Designing a nanobody against a cupin domain protein

The target was an (S)-ureidoglycine aminohydrolase cupin domain-containing protein from Micrococcales, possibly a single domain of it. The site lay across several beta strands and their neighbouring loops, a surface mixing charged, polar and hydrophobic side chains.

Target sequence: MNQQHHVAALRPLERDLGERSPKPTAVTDGMLEASDSLWGRAGLDVGYWECTPGRFTATRDGYTEICQILSGRVSIEVEGEAPVTLEAGDTLVMPSGWRGVWTVHETVRKLYVIVDDAPAP

Starting nanobody: QVQLQQSGGGLVQAGGSLRLSCAASGRTSFRNSVGWFRQAPGKEREFVGGINWRSGITTYADSVRGRFTISRDDAKATVYLQMNSLKPEDTAVYYCATAAGGPFALRNTDDVIWGQGTQVTVSS

Here is the predicted structure of the unmutated complex.
């Protein structure tokens, strides 16, 4: 019955990601985020995310995120490293254990791929 | 803001079944993902399984695969965890949670909205 098919998302910038809601880790008032999964299975999650301007903190505990910015502009700050600014087309990898601060300059949308860590021994 | 209300826990003998419920209330329904976690005495909170609210796609931890099933009722804004073939090792406080992103984004514990917790006790 359940046959595996490919999944295609055309025109990702026009995709409705659903109702935006407050970003819980925002340090700036009024930041709103939304996301929608495209495909997933145990240990993998692929989807889209968007967020309005402001600053928020982020961590990646127990998984790695590979993402590509589709629109907007963000700066990434990690303690002890120079800030990096990302725009459409740029790729960011946040390995497991990563932590940092995002500053969203223009409403950003990204494709994300989340890969779970191997189970603890 | 979304608020989560849990119900359905209790005491059950090994081999039995329970169904937990997690209902969203407030001005909006669940975020993109809803998941279940559990925490046994003396252990860290662990992921049990999750569902993408909009698509219905589910994922499960290996320890519960084949025994637990997550489902949703859109009309009631409710997610269920059906737990079958329960073992004493399943004894824990069970939490539902919702977050933006897919089910594994629920591991960003600062970035999720948690339910209040429901005790499940499985006696031998």
């Amino acid at each position: 019955m359940n046959q595996q098919h490919h999944v295609a998302a055309l025109r990702p910038l026009e995709r409705d990601l659903g109702e935006r809601s407050p970003k819980p880790t925002a340090v700036t008032d009024g930041m709103l985020e939304a996301s929608d999964s495209l495909w997933g299975r145990a240990g993998l999650d692929v989807g889209y995310w968007e967020c309005t301007p402001g600053r928020f903190t982020a961590t990646r505990d127990g998984y790695t995120e590979i993402c590509q910015i589709l629109s907007g502009r963000v700066s990434i700050e990690v303690e002890g490293e120079a800030p990096v600014t990302l725009e459409a087309g740029d790729t960011l990898v946040m390995p497991s254990g990563w932590r940092g601060v995002w500053t969203v300059h223009e409403t950003v949308r990204k494709l994300y791929v989340i890969v779970d860590d191997a189970p603890a021994p | 803001q979304v608020q989560l209300q849990q119900s359905g826990g209790g005491l059950v003998q090994a081999g039995g079944s329970l169904r937990l419920s997690c209902a969203a209330s407030g001005r909006t329904s669940f975020r993109n993902s809803v998941g279940w976690f559990r925490q046994a005495p003396g252990k860290e909170r662990e992921f049990v399984g999750g569902i993408n609210w909009r698509s219905g796609i589910t994922t499960y931890a290996d320890s519960v695969r084949g025994r637990f099933t997550i489902s949703r009722d859109d009309a009631k804004a409710t997610v269920y965890l059906q737990m079958n073939s329960l073992k004493p090792e399943d004894t824990a406080v069970y939490y539902c949670a919702t977050a933006a992103g897919g089910p594994f984004a629920l591991r960003n514990t600062d970035d999720v909205i948690w339910g209040q917790g429901t005790q499940v006790t499985v006696s031998s």

All structures and binding outcomes here were predicted from models of the two proteins together, and none was measured. Residues are numbered sequentially along each chain, not by an antibody scheme.

At the start, the binder's CDR1 placed Arg31 at target Glu33 and Asn32 along target Ser35 to Ser37. In CDR2, Arg54 paired with target Asp36, while in CDR3, Arg107 and Asp111 paired with target Asp116 and Lys23. Every swap was made in the binder, on the running best.

Variant 1. When Asn52 went to Asp, Arg107 to Asn and Asp110 to Glu, the binder was predicted to bind less strongly. Asn52 in CDR2 and Asp110 in CDR3 had only grazed the target, whereas Arg107 had lain against target Tyr63 and formed a salt bridge with Asp116. Short, neutral Asn cannot replace that bridge, a plausible cost, but no reliable complex emerged to separate the swaps.

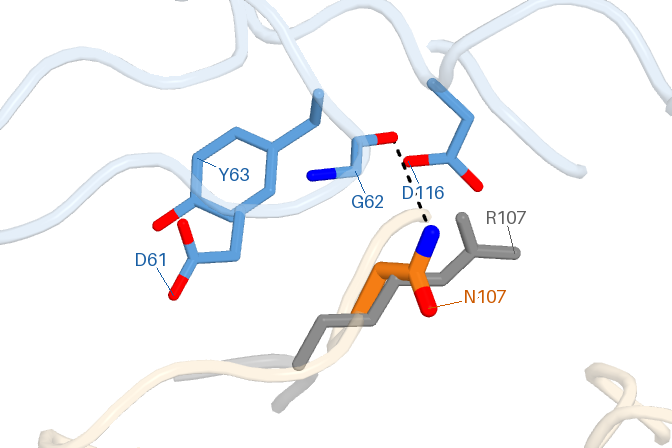
Arg107 to Asn near target Tyr63 and Asp116, with the old side chain gray, the new one orange and target residues blue. The close-ups each come from a single predicted structure, whose polar contacts are dashed; a bond that most other predictions lack is treated as absent in the text.

Variant 2. Arg107 to Ser with Asp110 to Asn weakened predicted binding. Asp110 had merely brushed target Pro24 and Thr25, so suspicion again fell on losing arginine's reach and charge at target Asp116. The variant's position on the target was too uncertain to confirm this.

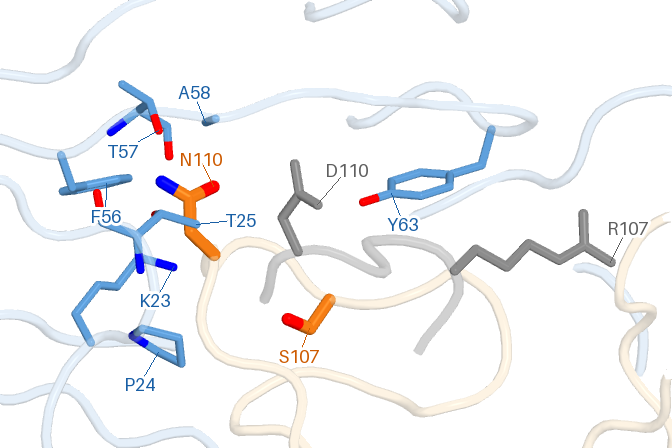
Asp110 to Asn and Arg107 to Ser, laid onto the earlier design's pose, with target Pro24, Thr25 and Tyr63.

Variant 3. With Arg54 to Asn, Asn108 to Tyr and Asp111 to Tyr, modelled engagement faded sharply. Arg54 had bonded to the backbone of target Asp16 as well as pairing with Asp36, and Asn108 in CDR3 had sat lightly by target Thr59, Asp61 and Tyr63. The swaps removed two salt-bridge partners and added two bulky rings, leaving no dependable pose and several possible causes.

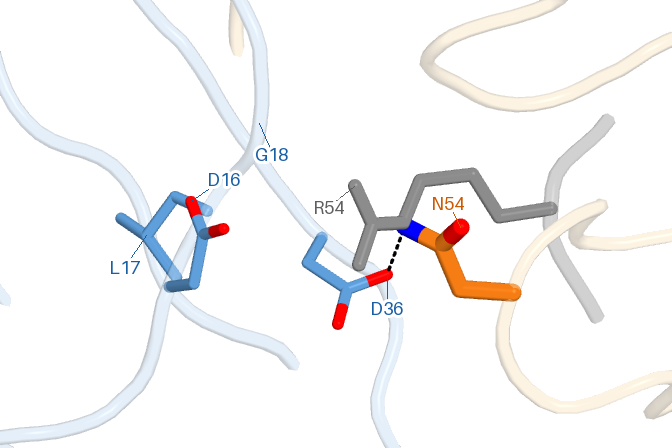
Arg54 to Asn beside target Asp16 and Asp36.

Variant 4. With Thr28 to Asn, Arg31 to Tyr and Gly102 to Leu applied, predicted binding was reduced. Thr28 in CDR1 had made no lasting contact, but Arg31 had held target Glu33, Pro24 and the backbone of Pro22. Tyr lacks its charge, and Leu may have crowded the spot where CDR3's Gly102 skimmed target Ser37, Asp45 and Tyr112. The model was too uncertain to test either idea.

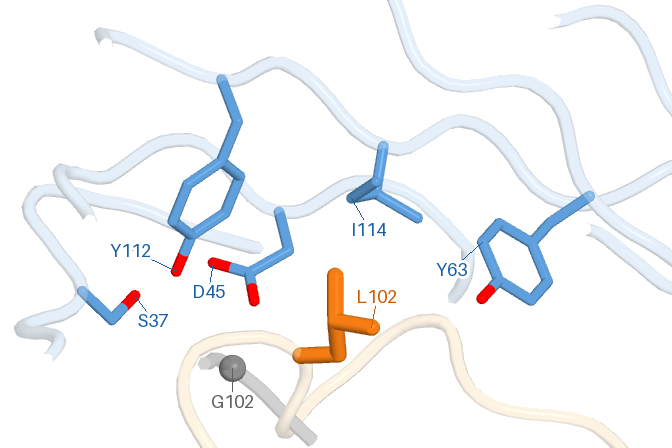
Gly102 to Leu near target Ser37, Asp45 and Tyr112.

Variant 5. The Asp111 to Gly variant was expected to bind about as strongly as the running best, which was retained. Asp111 had paired with target Lys23 but also sat near the like charge of Glu33, while Gly only grazed target Pro24 and Thr25. Losing an attraction and a repulsion together may have roughly cancelled out.

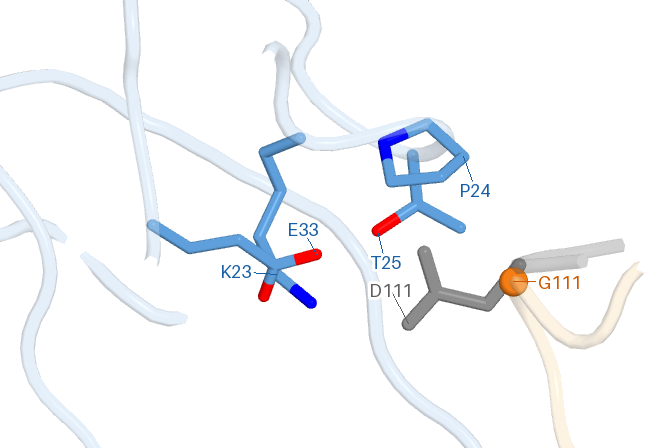
Asp111 to Gly near target Lys23, Pro24, Thr25 and Glu33.

Variant 6. The Asp111 to Tyr variant greatly underperformed the running best in predicted binding, and found no settled placement. Gly had given up the same bridge to target Lys23 without evident cost, so the large ring was the likelier problem. This swap alone could also have accounted for the result of variant 3.

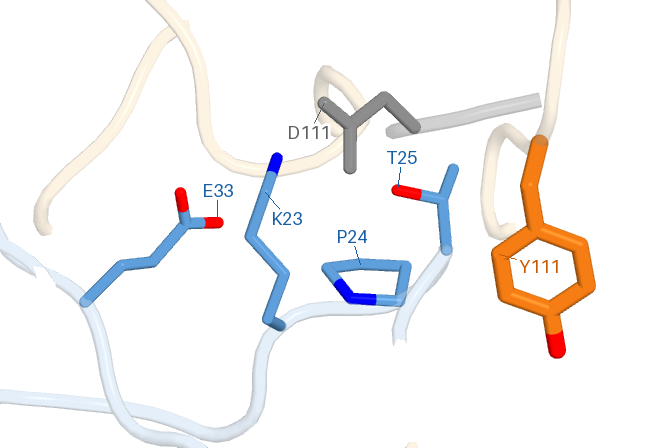
Asp111 to Tyr near target Lys23, Pro24, Thr25 and Glu33.

Variant 7. When Arg54 went to Lys, Gly102 to Glu and Arg107 to Lys, the binder was predicted to bind much less strongly. The lysines kept the charges facing target Asp36 and Asp116, though with less reach and fewer hydrogen-bond donors. Glu102 brought bulk and negative charge to a position near target Asp45. With no trustworthy complex, the blame could not be assigned.

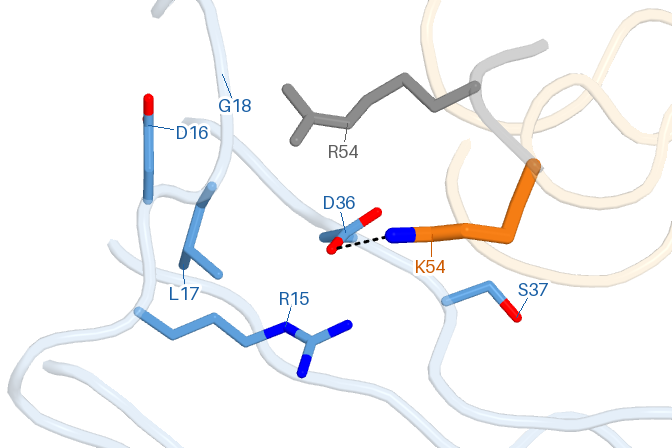
Arg54 to Lys near target Arg15, Asp16 and Asp36.

Variant 8. Gly102 to His, Arg107 to Met and Asp111 to Thr greatly weakened predicted binding. Met kept a long side chain but had no charge for target Asp116, Thr could not form a salt bridge with target Lys23, and His put a ring where there had been no side chain. Any of these may have contributed, as the binding geometry was unresolved.

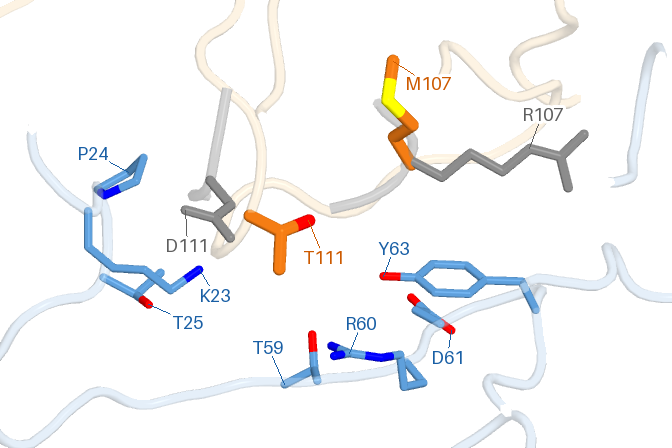
Asp111 to Thr and Arg107 to Met, with target Lys23, Thr25, Asp61 and Tyr63.

Variant 9. The Pro103 to Ile variant's modelled engagement intensified, and it became the running best. In CDR3, Pro103 had brushed target Ser37 and Asp45, and Ile brushed only Asp45, so local contacts did not explain the gain. The binder shifted, however, bringing its Gln1, Ile57 and Phe104 against target Pro22, Gly40 and Tyr63 respectively, while its Arg54 lost the bond to target Asp16. Removing proline's rigid ring may have let the loop settle differently.

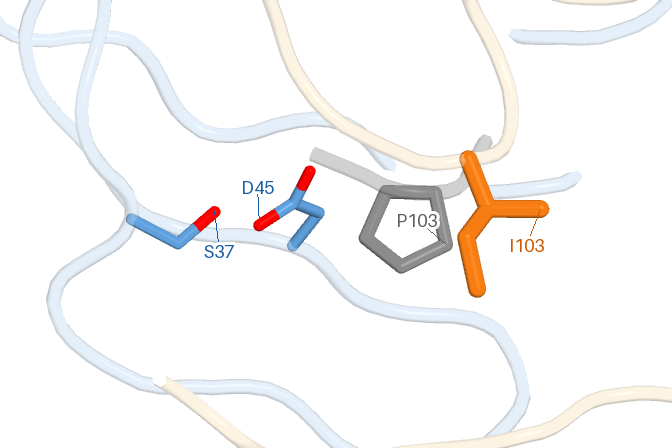
Pro103 to Ile beside target Ser37 and Asp45.

Variant 10. With Arg107 to Lys, Asp110 to Leu and Asp111 to Glu applied, predicted binding was greatly reduced. Arg107 had by now added a hydrogen bond to the backbone of target Gly62, and Asp111 rested on target Thr25. Lys and Glu kept the charges but changed their reach, while Leu put a hydrophobic group at a marginal contact. No credible pose showed which change mattered.

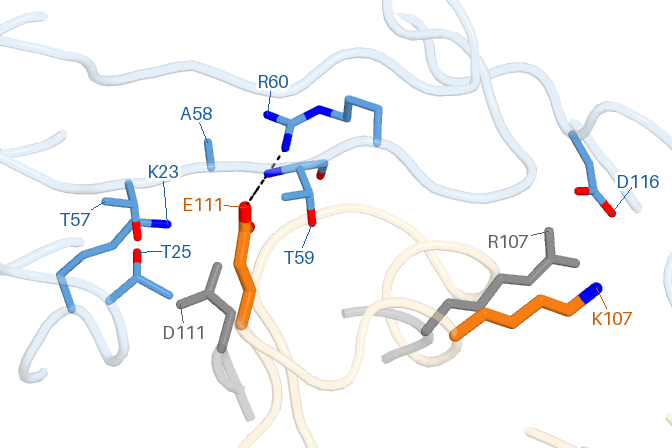
Asp111 to Glu and Arg107 to Lys, with target Lys23, Thr25 and Asp116.

Variant 11. The variant with Gly101 to Ser and Ile113 to Thr, both in CDR3, was expected to bind less strongly. Ser kept glycine's backbone hydrogen bond to target Ser35, and Thr lost a faint contact with target Pro24. The binder moved, and its Asn32 let go of target Asp36 and Ser37 while bonding to the backbone of Ser35. New packing by binder Phe47 on target Ala42 and binder Asn52 on target Ser37 apparently did not compensate.

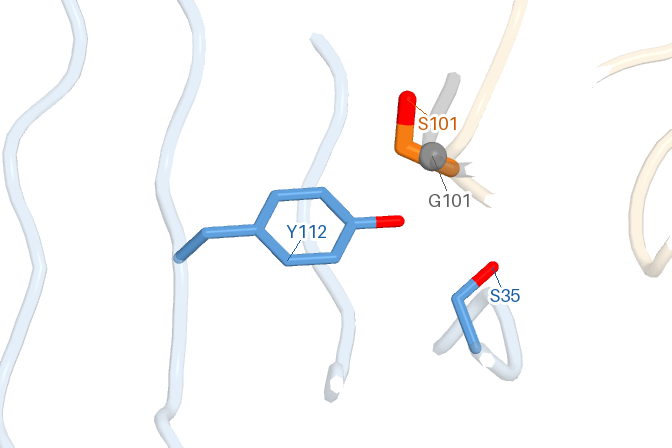
Gly101 to Ser beside target Ser35 and Tyr112.

Variant 12. The variant with Arg54 to Lys, Ser55 to Arg and Phe104 to Leu far outperformed the running best in predicted binding, and replaced it. Lys54 kept the bridge to target Asp36 without sitting near the like charge of Arg15. Arg55 did approach Arg15, but it also lay on target Ser37 and bonded to its backbone, where Ser55 had made no lasting contact.

In CDR3, Leu104 kept Phe's packing on target Gly43, Tyr63, Ile114 and Asp116, and exchanged Asp45 for Val115. Binder Gly102 moved its backbone hydrogen bond from target Asp45 to Tyr112. The smaller Leu may have seated better in this partly hydrophobic patch, though the credit belonged to the three swaps jointly.

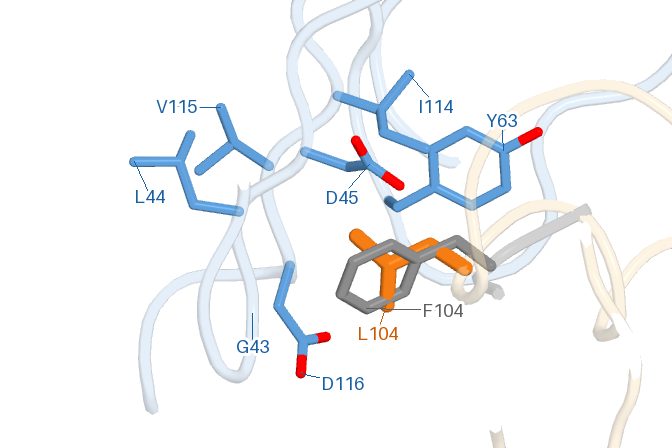
Phe104 to Leu among target Gly43, Tyr63, Ile114, Val115 and Asp116.

Variant 13. When Asn32 went to Asp, Lys54 to Arg and Asp111 to Tyr, the binder was predicted to bind much less strongly, with no reliable placement. Asn32 had hydrogen-bonded to target Ser37, and Lys54 had paired with target Asp36. Since Tyr111 had been very damaging by itself, this result said little about the other two swaps.

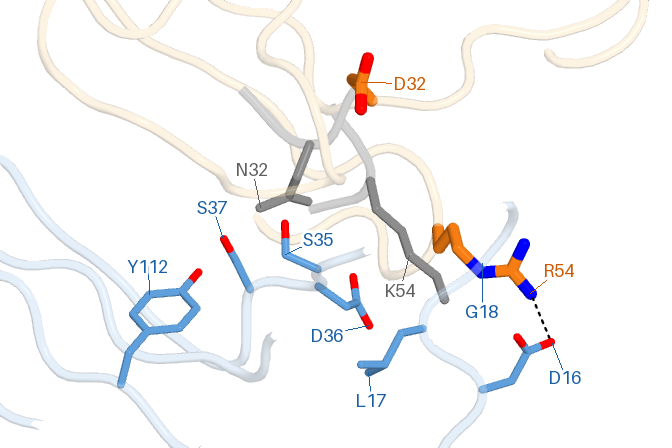
Lys54 to Arg and Asn32 to Asp near target Ser35, Asp36 and Ser37.

Variant 14. Arg31 to Ile with Leu104 to Gln greatly weakened predicted binding. Ile could neither pair with target Glu33 nor donate a side-chain hydrogen bond to Pro22, and Gln offered a polar amide where Leu had packed on target Tyr63, Ile114 and Val115. Both were plausible mismatches, but no firm pose distinguished them.

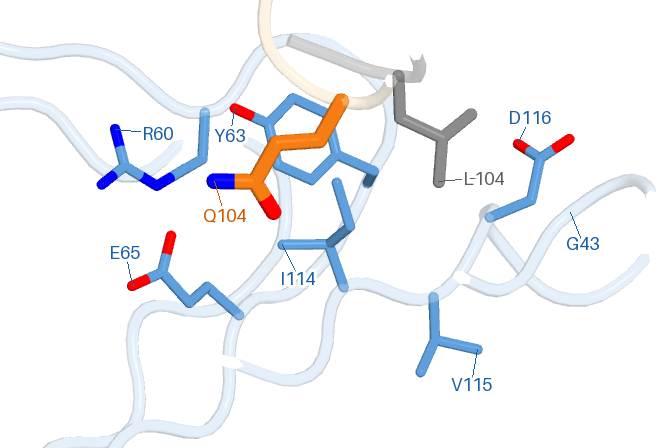
Leu104 to Gln, laid onto the earlier design's pose, near target Tyr63, Ile114 and Val115.

Variant 15. With Leu104 to Phe and Asn108 to Ser, modelled engagement faded sharply and the pose became uncertain. Asn108 had by then formed hydrogen bonds with target Thr59, Tyr63 and the backbone of Asp61, a network the shorter Ser probably could not span. Phe104 had been accommodated in earlier designs but may have fitted this one less well, so neither swap could be singled out.

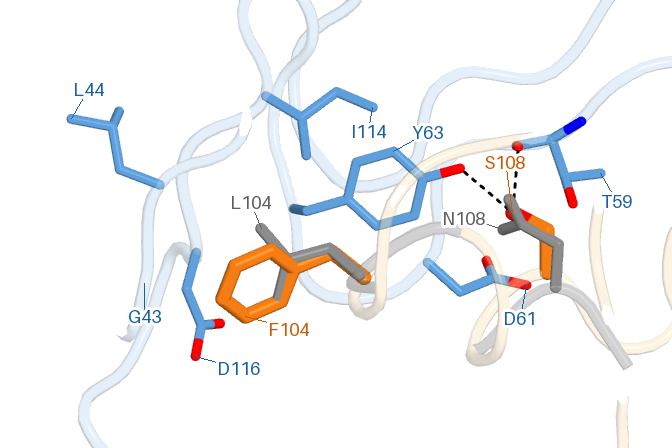
Leu104 to Phe and Asn108 to Ser, with target Thr59, Asp61, Tyr63 and Ile114.

Variant 16. With Asn32 to Asp and Ile57 to Val applied, predicted binding was enhanced, giving a new running best. Asp32 still packed on target Ser35 and Asp36 and bonded to the backbone of Ser37, despite the like charge of Asp36. Val57 in CDR2 touched target Gly40 more lightly than Ile had. Binder Arg55 lost both its closeness to target Arg15 and its bond to the Ser37 backbone. Relief of that repulsion may have helped, but the contacts gave no clear explanation.

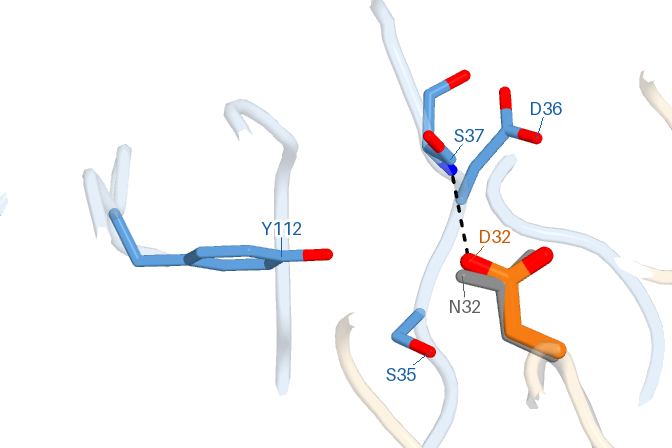
Asn32 to Asp beside target Ser35, Asp36 and Ser37.

Variant 17. The variant with Gly102 to Thr, Leu104 to Ile and Arg107 to Ala was expected to bind much less strongly. Ala gave up arginine's contacts with target Asp61, Gly62 and Asp116. Thr and Ile both branch next to the backbone, which may have disturbed Gly102's bond to target Tyr112 and Leu104's packing. No convincing complex was available to check.

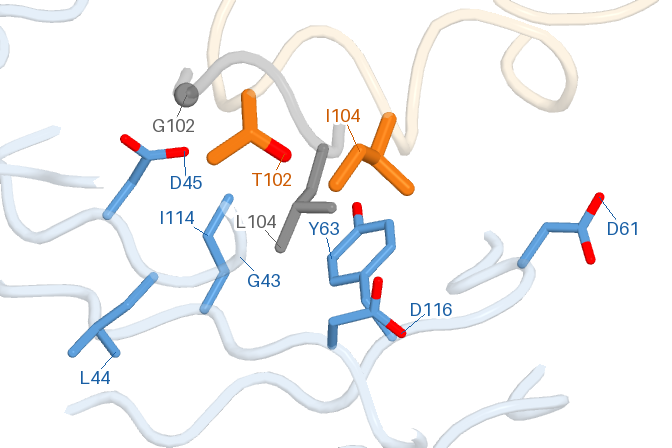
Leu104 to Ile and Gly102 to Thr, laid onto the earlier design's pose, near target Asp45, Tyr63 and Ile114.

The overall best was variant 16, which carried Asn32 to Asp, Arg54 to Lys, Ser55 to Arg, Ile57 to Val, Pro103 to Ile and Phe104 to Leu. It was predicted to bind far better than the start, with a confidently modelled interface.

Final nanobody: QVQLQQSGGGLVQAGGSLRLSCAASGRTSFRDSVGWFRQAPGKEREFVGGINWKRGVTTYADSVRGRFTISRDDAKATVYLQMNSLKPEDTAVYYCATAAGGILALRNTDDVIWGQGTQVTVSS

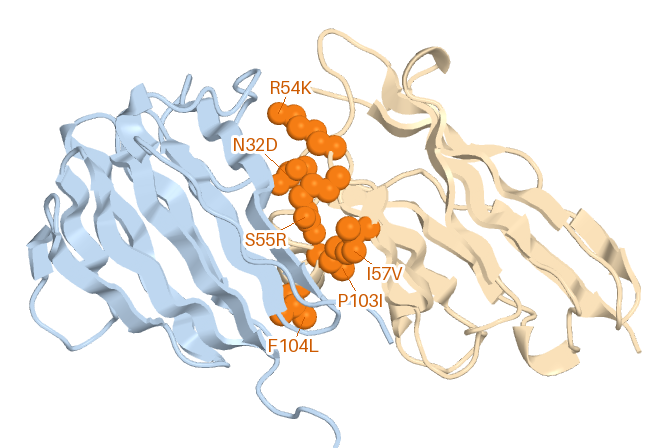
The whole final complex, with the target pale blue, the binder pale orange and side chains that differ from the start as orange spheres.

The predictions favored a binder that met this target's acidic residues with positive side chains: Arg31 at target Glu33, Lys54 at target Asp36 and Arg107 at target Asp116. Binder Asp32 lay along target Ser35 to Ser37, and Arg55 along target Ser37 to Trp39. In CDR3, the backbone of Gly101, Gly102 and Ile103 bonded to target Ser35, Tyr112 and Asp45 respectively. Leu104 supplied a medium-sized hydrophobic group against target Tyr63, Ile114 and Val115, and Asn108 an amide for target Thr59, Asp61 and Tyr63.

The predictions also favored Ile over Pro at binder position 103, and a small residue, Asp or Gly, over Tyr at 111. These were the only positions tested by single swaps. Less conclusively, they argued against replacing Arg31, Arg107 or Asn108, adding side chains at Gly101 or Gly102, or exchanging Leu104 for a polar, aromatic or beta-branched residue.